User: The surface in question is an arginine-rich face of pseudouridine synthase, where several loops sit beside a helix and strand edges, and a nanobody is modelled over it. These are the sequences, each numbered sequentially along its own chain.
Target, pseudouridine synthase: MPKLILLNKPFDVLCQFTDGEGRATLADFVDQKGYYPAGRLDRDSEGLVVLTDHGPLQAVIADPKHKLPKTYLVQVEGEVTDEALAQLQQGVILNDGPTLPGDARRIDEPAWLWARDPPVRFRQAIPTSWLELTIREGRNRQVRRMTAATGFPTLRLIRWAVGPWTLEGLDPGAWRFAEAEGMVTGFTKPQRHPHPTHGRPRSSNPRSRSR
Starting nanobody: EVQLLESGGGLVQAGDSLRLSCAASGRTFGIDYMGWFRQAPGKEREFVAAIDLIDGSTYYADSVKGRFTISRDNAKNTVYLQMNSLKPEDTAIYYCAAGHSTGIIDYDNEDYYYYWGQGTQVTVSS

Folding the sequences together gives this model.
Amino acid sequence: MPKLILLNKPFDVLCQFTDGEGRATLADFVDQKGYYPAGRLDRDSEGLVVLTDHGPLQAVIADPKHKLPKTYLVQVEGEVTDEALAQLQQGVILNDGPTLPGDARRIDEPAWLWARDPPVRFRQAIPTSWLELTIREGRNRQVRRMTAATGFPTLRLIRWAVGPWTLEGLDPGAWRFAEAEGMVTGFTKPQRHPHPTHGRPRSSNPRSRSR
Amino acid sequence: EVQLLESGGGLVQAGDSLRLSCAASGRTFGIDYMGWFRQAPGKEREFVAAIDLIDGSTYYADSVKGRFTISRDNAKNTVYLQMNSLKPEDTAIYYCAAGHSTGIIDYDNEDYYYYWGQGTQVTVSS
């Protein structure tokens, strides 16, 4: 039976299992053989990575044709305006075409939010603010391009949810097993729930060119 | 929103020099690095040079190291690309680009640049 792994990927971790330059990878956090990402995160993004050992399930989760919703928590430079939120909701023009309509709303900084290492850059004269954005596509660095186009560039980006799966109860660098929740039809038996196995948090010494 | 305007392109002979300029205007307070990319006919766009506006570090493609120099004028929100010893292979449309740091920058990866100019043509005849 196909299983999912839900990982809370830290900042500055490559969303792959190998790297020729010794940078931090998923292998530093997930010790389960045969799993691979079903949709990736940028190295400078944090949050939910879904992994699977089953190709058909990977296709369902990752393929943009299925329009699986992805929800992000986004810290932007500046105080995000109602006009910018409306643009994000309606779609923005990017160099590779307009984005699909989505959901966007202003939020407070999540009270449960873990510290990023290194911290987000502080500018004395420029406030930051938070928004929640749900999109149903996954172009290269799409959320970052969208917010920049509205005049509020992304400083910190956390993928909170992919479809029905969330980061709820999952610390940075930790992972757990999850069920596919009916995402792939035609499987012959229910998956037995393995007990959660957390990954070891990555040390605070990632390879990066932080500023 | 940020607007980038390139200037200084033109037709020159092999061995000549040319200086490109890119003026940034609009909401420039969030721009942390700027760079130059180029696209020759029938080729994909490629990295040329970048400068980090926070610490002044510069980065160059191997094909232009020692010939091209990127610099900035903070008072004018302008970056320059000094191109010396030009070769016919340098013929391309040159694009200025700018980005915003999140703590990691891949200076040679165009996906890290969110603002782009319209480009300026450089033609180097033999």
How does the starting nanobody sit on that face?

Reply: It uses CDR1 and CDR3. In CDR1, D32 forms salt bridges with target R121 and R123, F29 packs on target I126, and R27 hydrogen-bonds the backbone of target G151. In CDR3, I104 lies against target F11, D12, R43 and D44, while D106 pairs with R43. Farther along, Y112, Y114 and Y115 meet target R141 and the helix carrying R144, R145 and A148. Everything here, structures and binding effects alike, comes from a model's predictions and its scoring of the interface; nothing was measured.

User: Start with CDR3. What does H100F do?

Reply: The design ranks level with the parent sequence, so H100 stays. Histidine packs on target P153, and so does phenylalanine. Around it, Y115 gains a hydrogen bond to the backbone of target A148, but T102 no longer packs on L155 and D106 loses its salt bridge with R43. The gains and losses may roughly cancel.

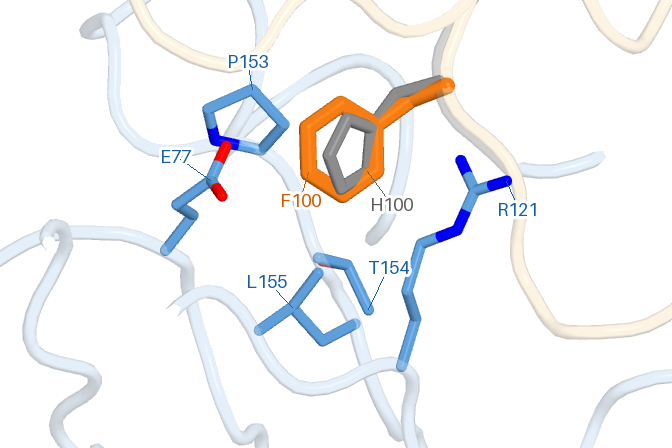
Close-up of H100F, with the old side chain gray, the new one orange and target residues including P153, T154 and L155 blue. Only one of the repeated predictions is pictured each time, with dashes for its possible hydrogen bonds; the text counts only contacts that most of the models share.

User: And I104F, also in CDR3?

Reply: This design ranks lower, and I104 is kept. Isoleucine touches target F11, D12, R43 and D44; phenylalanine keeps only R43, and the D106 salt bridge with R43 goes too. The likely reason is size: the larger aromatic ring seems to suit this spot less well than a compact aliphatic chain.

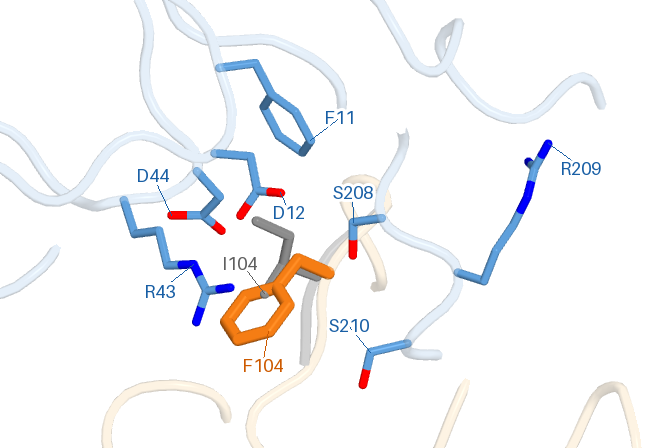
Close-up of I104F beside target residues F11, D12, R43 and D44.

User: In CDR1, what about G30T?

Reply: G30T is predicted to boost binding, and T30 joins the parent sequence. Glycine, with no side chain, makes only slight contact with target E77 and R123. Threonine packs on target P153, so the added side chain probably supplies contact that was missing.

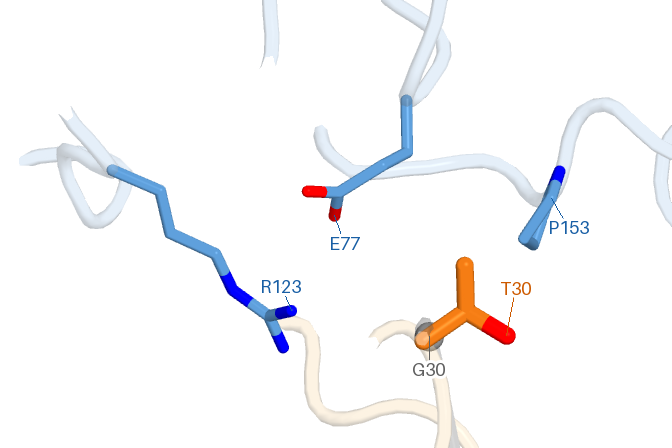
Close-up of G30T beside target residues E77, R123 and P153.

User: Another glycine, this time in CDR3: G103Q?

Reply: Predicted binding is severely diminished, and G103 stays. In the parent sequence, its backbone hydrogen-bonds target S210 and the backbone of R211. With glutamine, the whole modelled pose shifts and the new side chain makes only slight contact with the target. D32 loses its salt bridge with R121, T102 its backbone hydrogen bond to R116, and I104 its packing on R43. A plausible cause is that there is little room for a long side chain here.

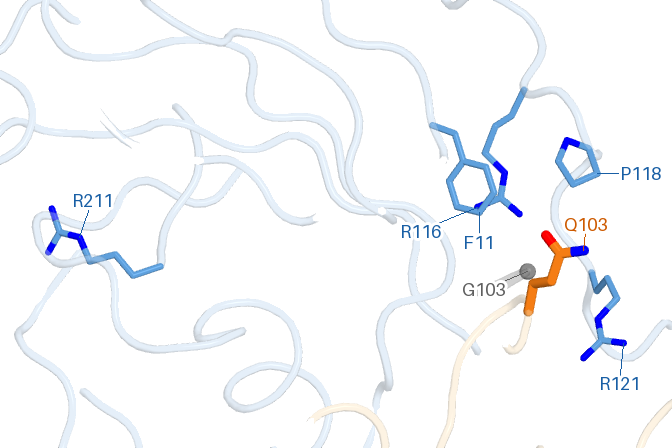
Close-up of G103Q near target residues F11, R116, P118, R121 and R211.

User: How does D32S fare, back in CDR1?

Reply: It ranks far lower, so D32 is retained. The aspartate forms salt bridges with target R121 and R123. Serine is polar but uncharged and cannot replace them, and the model no longer settles on a confident placement for the nanobody. Losing the negative charge is the probable reason.

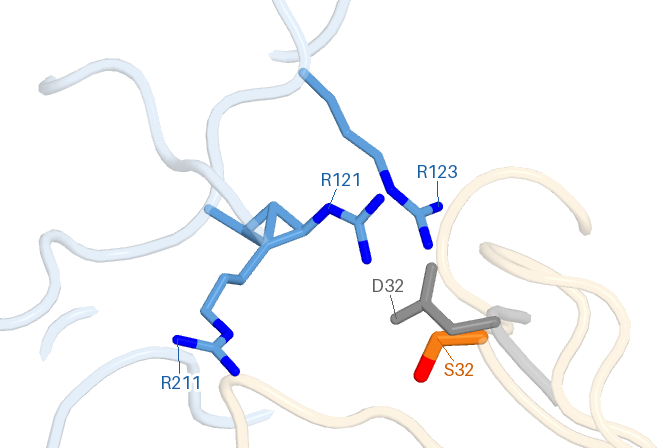
Close-up of D32S near target residues R121, R123 and R211.

User: D111E keeps the charge but lengthens the side chain. What happens in CDR3?

Reply: There is no real change in rank, and D111 stays. Both residues hydrogen-bond target N140, and both use their backbone to hydrogen-bond R141. Glutamate also packs on N140, while R27 gains packing on F152 and Y115 a hydrogen bond to the backbone of A148. The contacts don't show why these additions bring no predicted benefit.

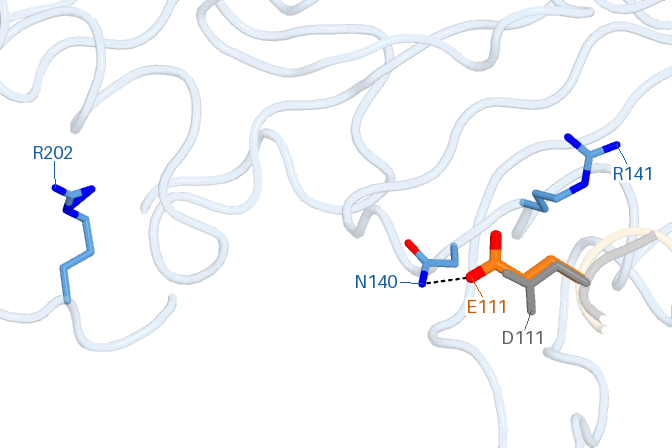
Close-up of D111E beside target residues N140, R141 and R202.

User: Near the end of CDR3, what about Y115R?

Reply: The arginine design ranks lower than the parent sequence, which keeps Y115. Tyrosine sits lightly against target A148 and P153, whereas arginine finds no lasting contact. Nearby, Y114 loses its hydrogen bond to R141 and its packing on R144, and T102 comes away from L155. A positive charge is probably unwelcome beside so many target arginines.

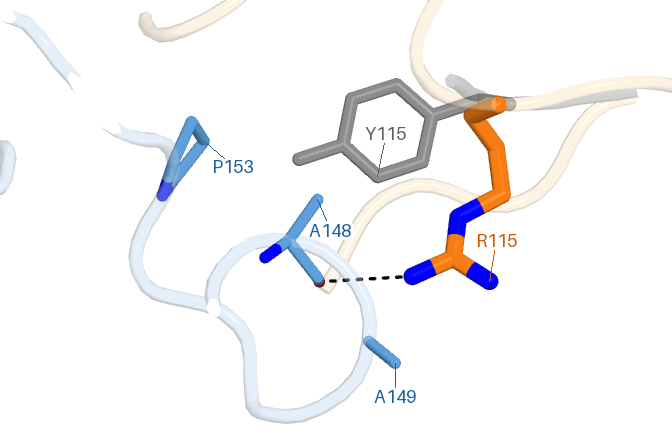
Close-up of Y115R near target residues A148, A149 and P153.

User: Return to position 100, now with H100V.

Reply: This one ranks higher, and V100 enters the parent sequence alongside T30. Valine still packs on target P153, as histidine does. Elsewhere, T30 gains a backbone hydrogen bond to R121, D32 packs on R121, and Y115 hydrogen-bonds the backbone of A148. Phenylalanine also packed on P153 without a gain, though in an earlier parent sequence, so greasiness alone is not the answer; valine's smaller size may help.

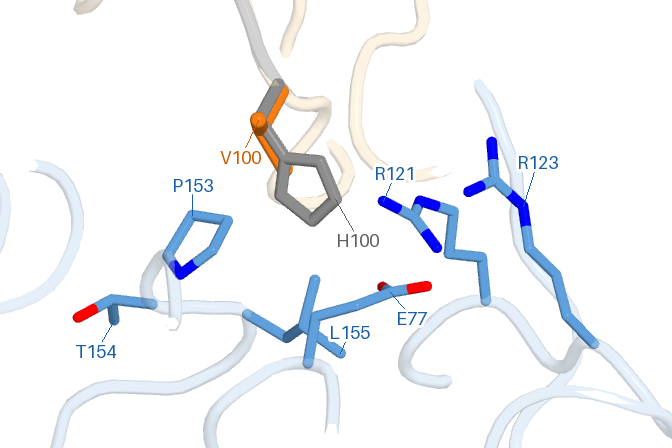
Close-up of H100V near target residues P153, T154, L155 and R121.

User: In CDR1, does F29Y matter?

Reply: Hardly: it ranks about even, and F29 stays. Either residue packs on target I126 and makes a backbone hydrogen bond to R123. Tyrosine keeps the aromatic ring, which probably explains the similarity. The backbone hydrogen bond from G103 to S210 disappears, with no clear cost.

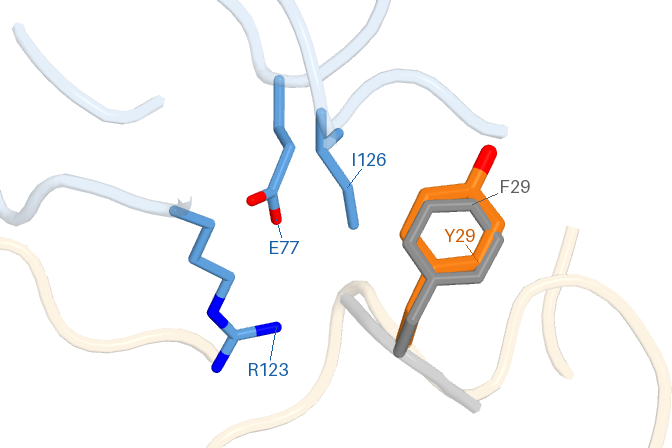
Close-up of F29Y beside target residues E77, R123 and I126.

User: What does T102Q do in CDR3?

Reply: Its rank is essentially unchanged, so T102 remains. Threonine hydrogen-bonds target D44. Glutamine gives that up but hydrogen-bonds R144 and the backbone of T154, and packs on R144, T154 and L155. The backbone hydrogen bond to R116 survives. One set of polar contacts seems to stand in for another.

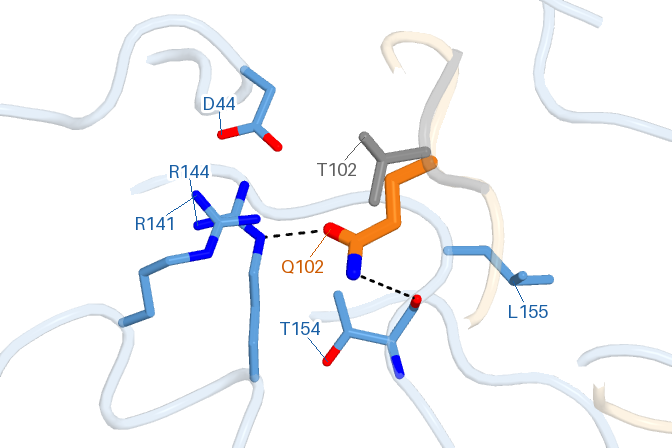
Close-up of T102Q among target residues D44, R141, R144, T154 and L155.

User: And Y59N, over in CDR2?

Reply: This swap leaves the ranking about where it was, and Y59 stays. Neither tyrosine nor asparagine holds a steady contact with the target, which fits the small effect. G103 again loses its backbone hydrogen bond to S210.

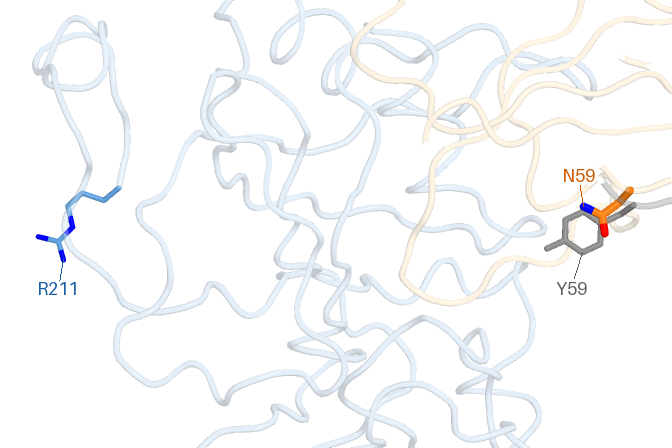
Close-up of Y59N, with target residue R211 nearby.

User: Position 32 again: what if the aspartate becomes an aromatic, D32Y?

Reply: The ranking falls far below the parent sequence, and D32 is kept. Aspartate packs on target R121 and forms salt bridges with R121 and R123. Tyrosine offers a large ring but no negative charge, and the confident placement is lost, as it was with serine. Both results point to the charge as what matters.

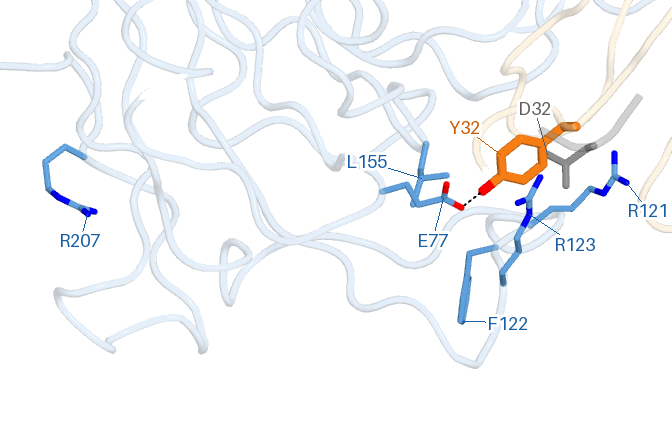
Close-up of D32Y near target residues R121, F122, R123 and L155.

User: S101D would put an acid in CDR3. What is its effect?

Reply: It is predicted to boost binding, and D101 is carried forward with T30 and V100. The contact list doesn't explain much: serine and aspartate both sit lightly against target R121 and L155, and G103 loses its backbone hydrogen bond to S210. A negative charge near R121 could help through general attraction, without a defined salt bridge.

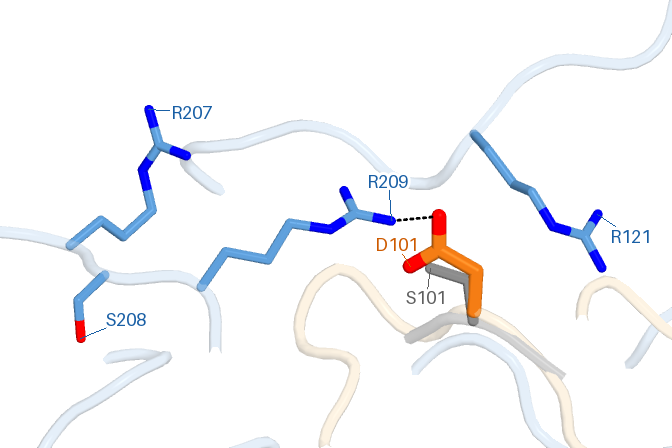
Close-up of S101D near target residues R121, R207, S208 and R209.

User: Try G103 once more, as G103V.

Reply: This design ranks far lower, and the glycine stays. Valine does pack on target P118, and D101 gains a backbone hydrogen bond to R121. Against that, T30 loses its packing on E77, and D32 its packing on R121. Since glutamine also did badly, any side chain of real size may be too much here.

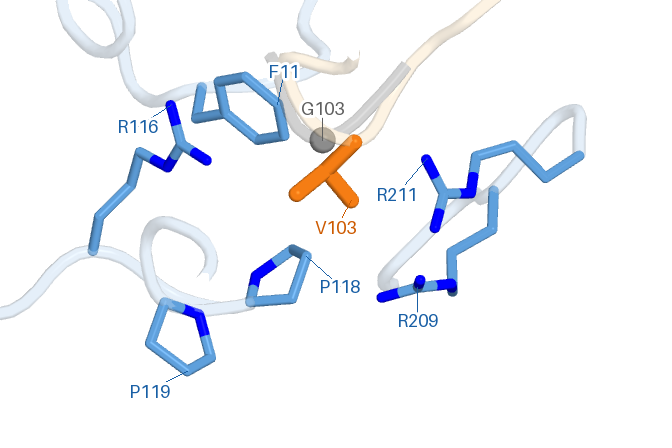
Close-up of G103V near target residues F11, R116, P118 and P119.

User: What if the charge at 101 is reversed, with D101R?

Reply: Predicted binding is greatly diminished, so D101 holds its place. Arginine touches the same two target residues, R121 and L155, just as lightly, and I31 even gains a backbone hydrogen bond to R123. Contacts alone therefore don't account for the drop; repulsion between like charges near R121 is a reasonable guess.

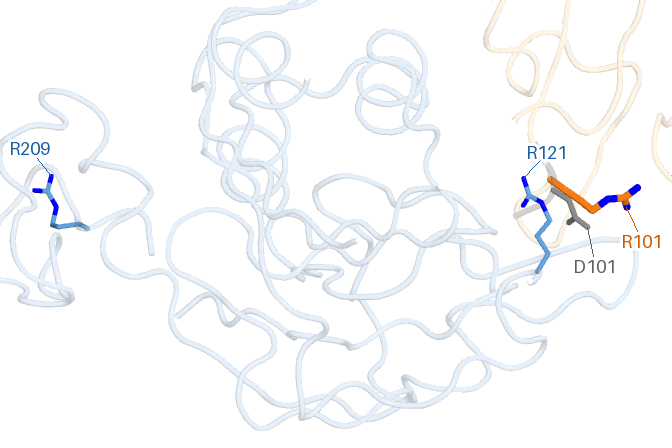
Close-up of D101R near target residues R121 and R209.

User: D106S removes another acid from CDR3. Does that hurt?

Reply: Not noticeably; the two rank alike, and D106 stays. In the starting model D106 paired with target R43, but in the current parent sequence it has no steady contact, and neither does serine. With no partner to lose, the charge seems to matter little here.

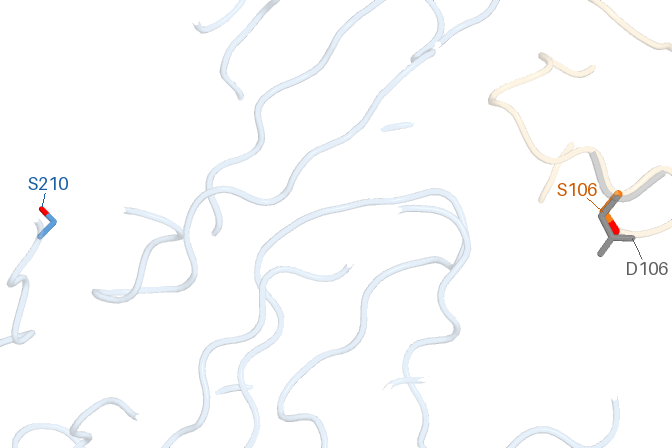
Close-up of D106S, with target residue S210 nearby.

User: And F29M, in CDR1?

Reply: It ranks on a par with the parent sequence, which keeps F29. Methionine still packs on target I126 and keeps the backbone hydrogen bond to R123. Y114 trades its hydrogen bond to R141 for packing on P153 and a hydrogen bond to the backbone of T154, while Y112 leaves R141. A flexible hydrophobic chain appears to serve about as well as a ring.

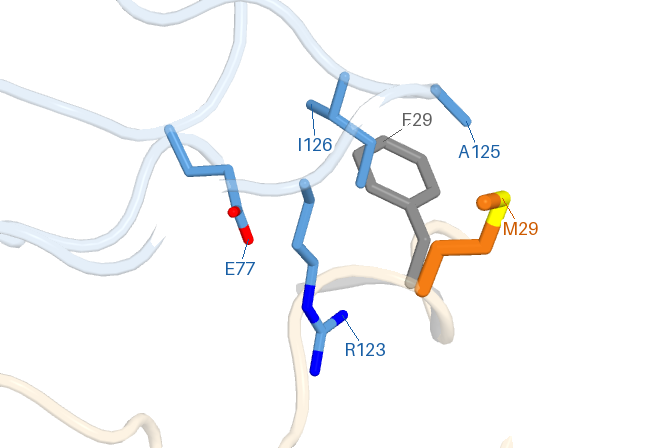
Close-up of F29M beside target residues E77, R123, A125 and I126.

User: Which sequence comes out on top?

Reply: The parent sequence carrying G30T, H100V and S101D, which ranks far higher than the starting nanobody, with a confidently predicted interface.
Best design: EVQLLESGGGLVQAGDSLRLSCAASGRTFTIDYMGWFRQAPGKEREFVAAIDLIDGSTYYADSVKGRFTISRDNAKNTVYLQMNSLKPEDTAIYYCAAGVDTGIIDYDNEDYYYYWGQGTQVTVSS

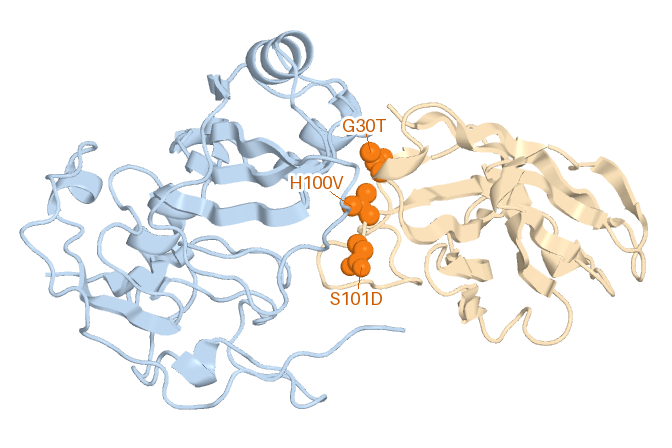
The whole modelled complex, with the target pale blue, the nanobody pale orange and the side chains that differ from the start shown as orange spheres.

User: So what does this target want from a binder?

Reply: The predictions favor negative charge facing the arginines, at particular places. Position 32 needs an acid to pair with target R121 and R123; serine and tyrosine both fail there. Position 101 also favors aspartate over serine, and arginine should be avoided. Not every acid counts, though: D106 can become serine at little predicted cost.

Shape matters as well. Position 103 should stay glycine, since glutamine and valine both rank far lower, yet its hydrogen bond to S210 can vanish without harm. Position 104 favors isoleucine over phenylalanine against F11, D12, R43 and D44. Near P153, valine at 100 and threonine at 30 each help, while phenylalanine at 100 brings no gain.

Tyrosine at 115 is preferred to arginine, the only alternative tried. Position 29 accepts phenylalanine, tyrosine or methionine against I126, position 111 takes either acid beside N140, and position 102 tolerates threonine or glutamine. Whether any of these designs binds in reality remains unknown.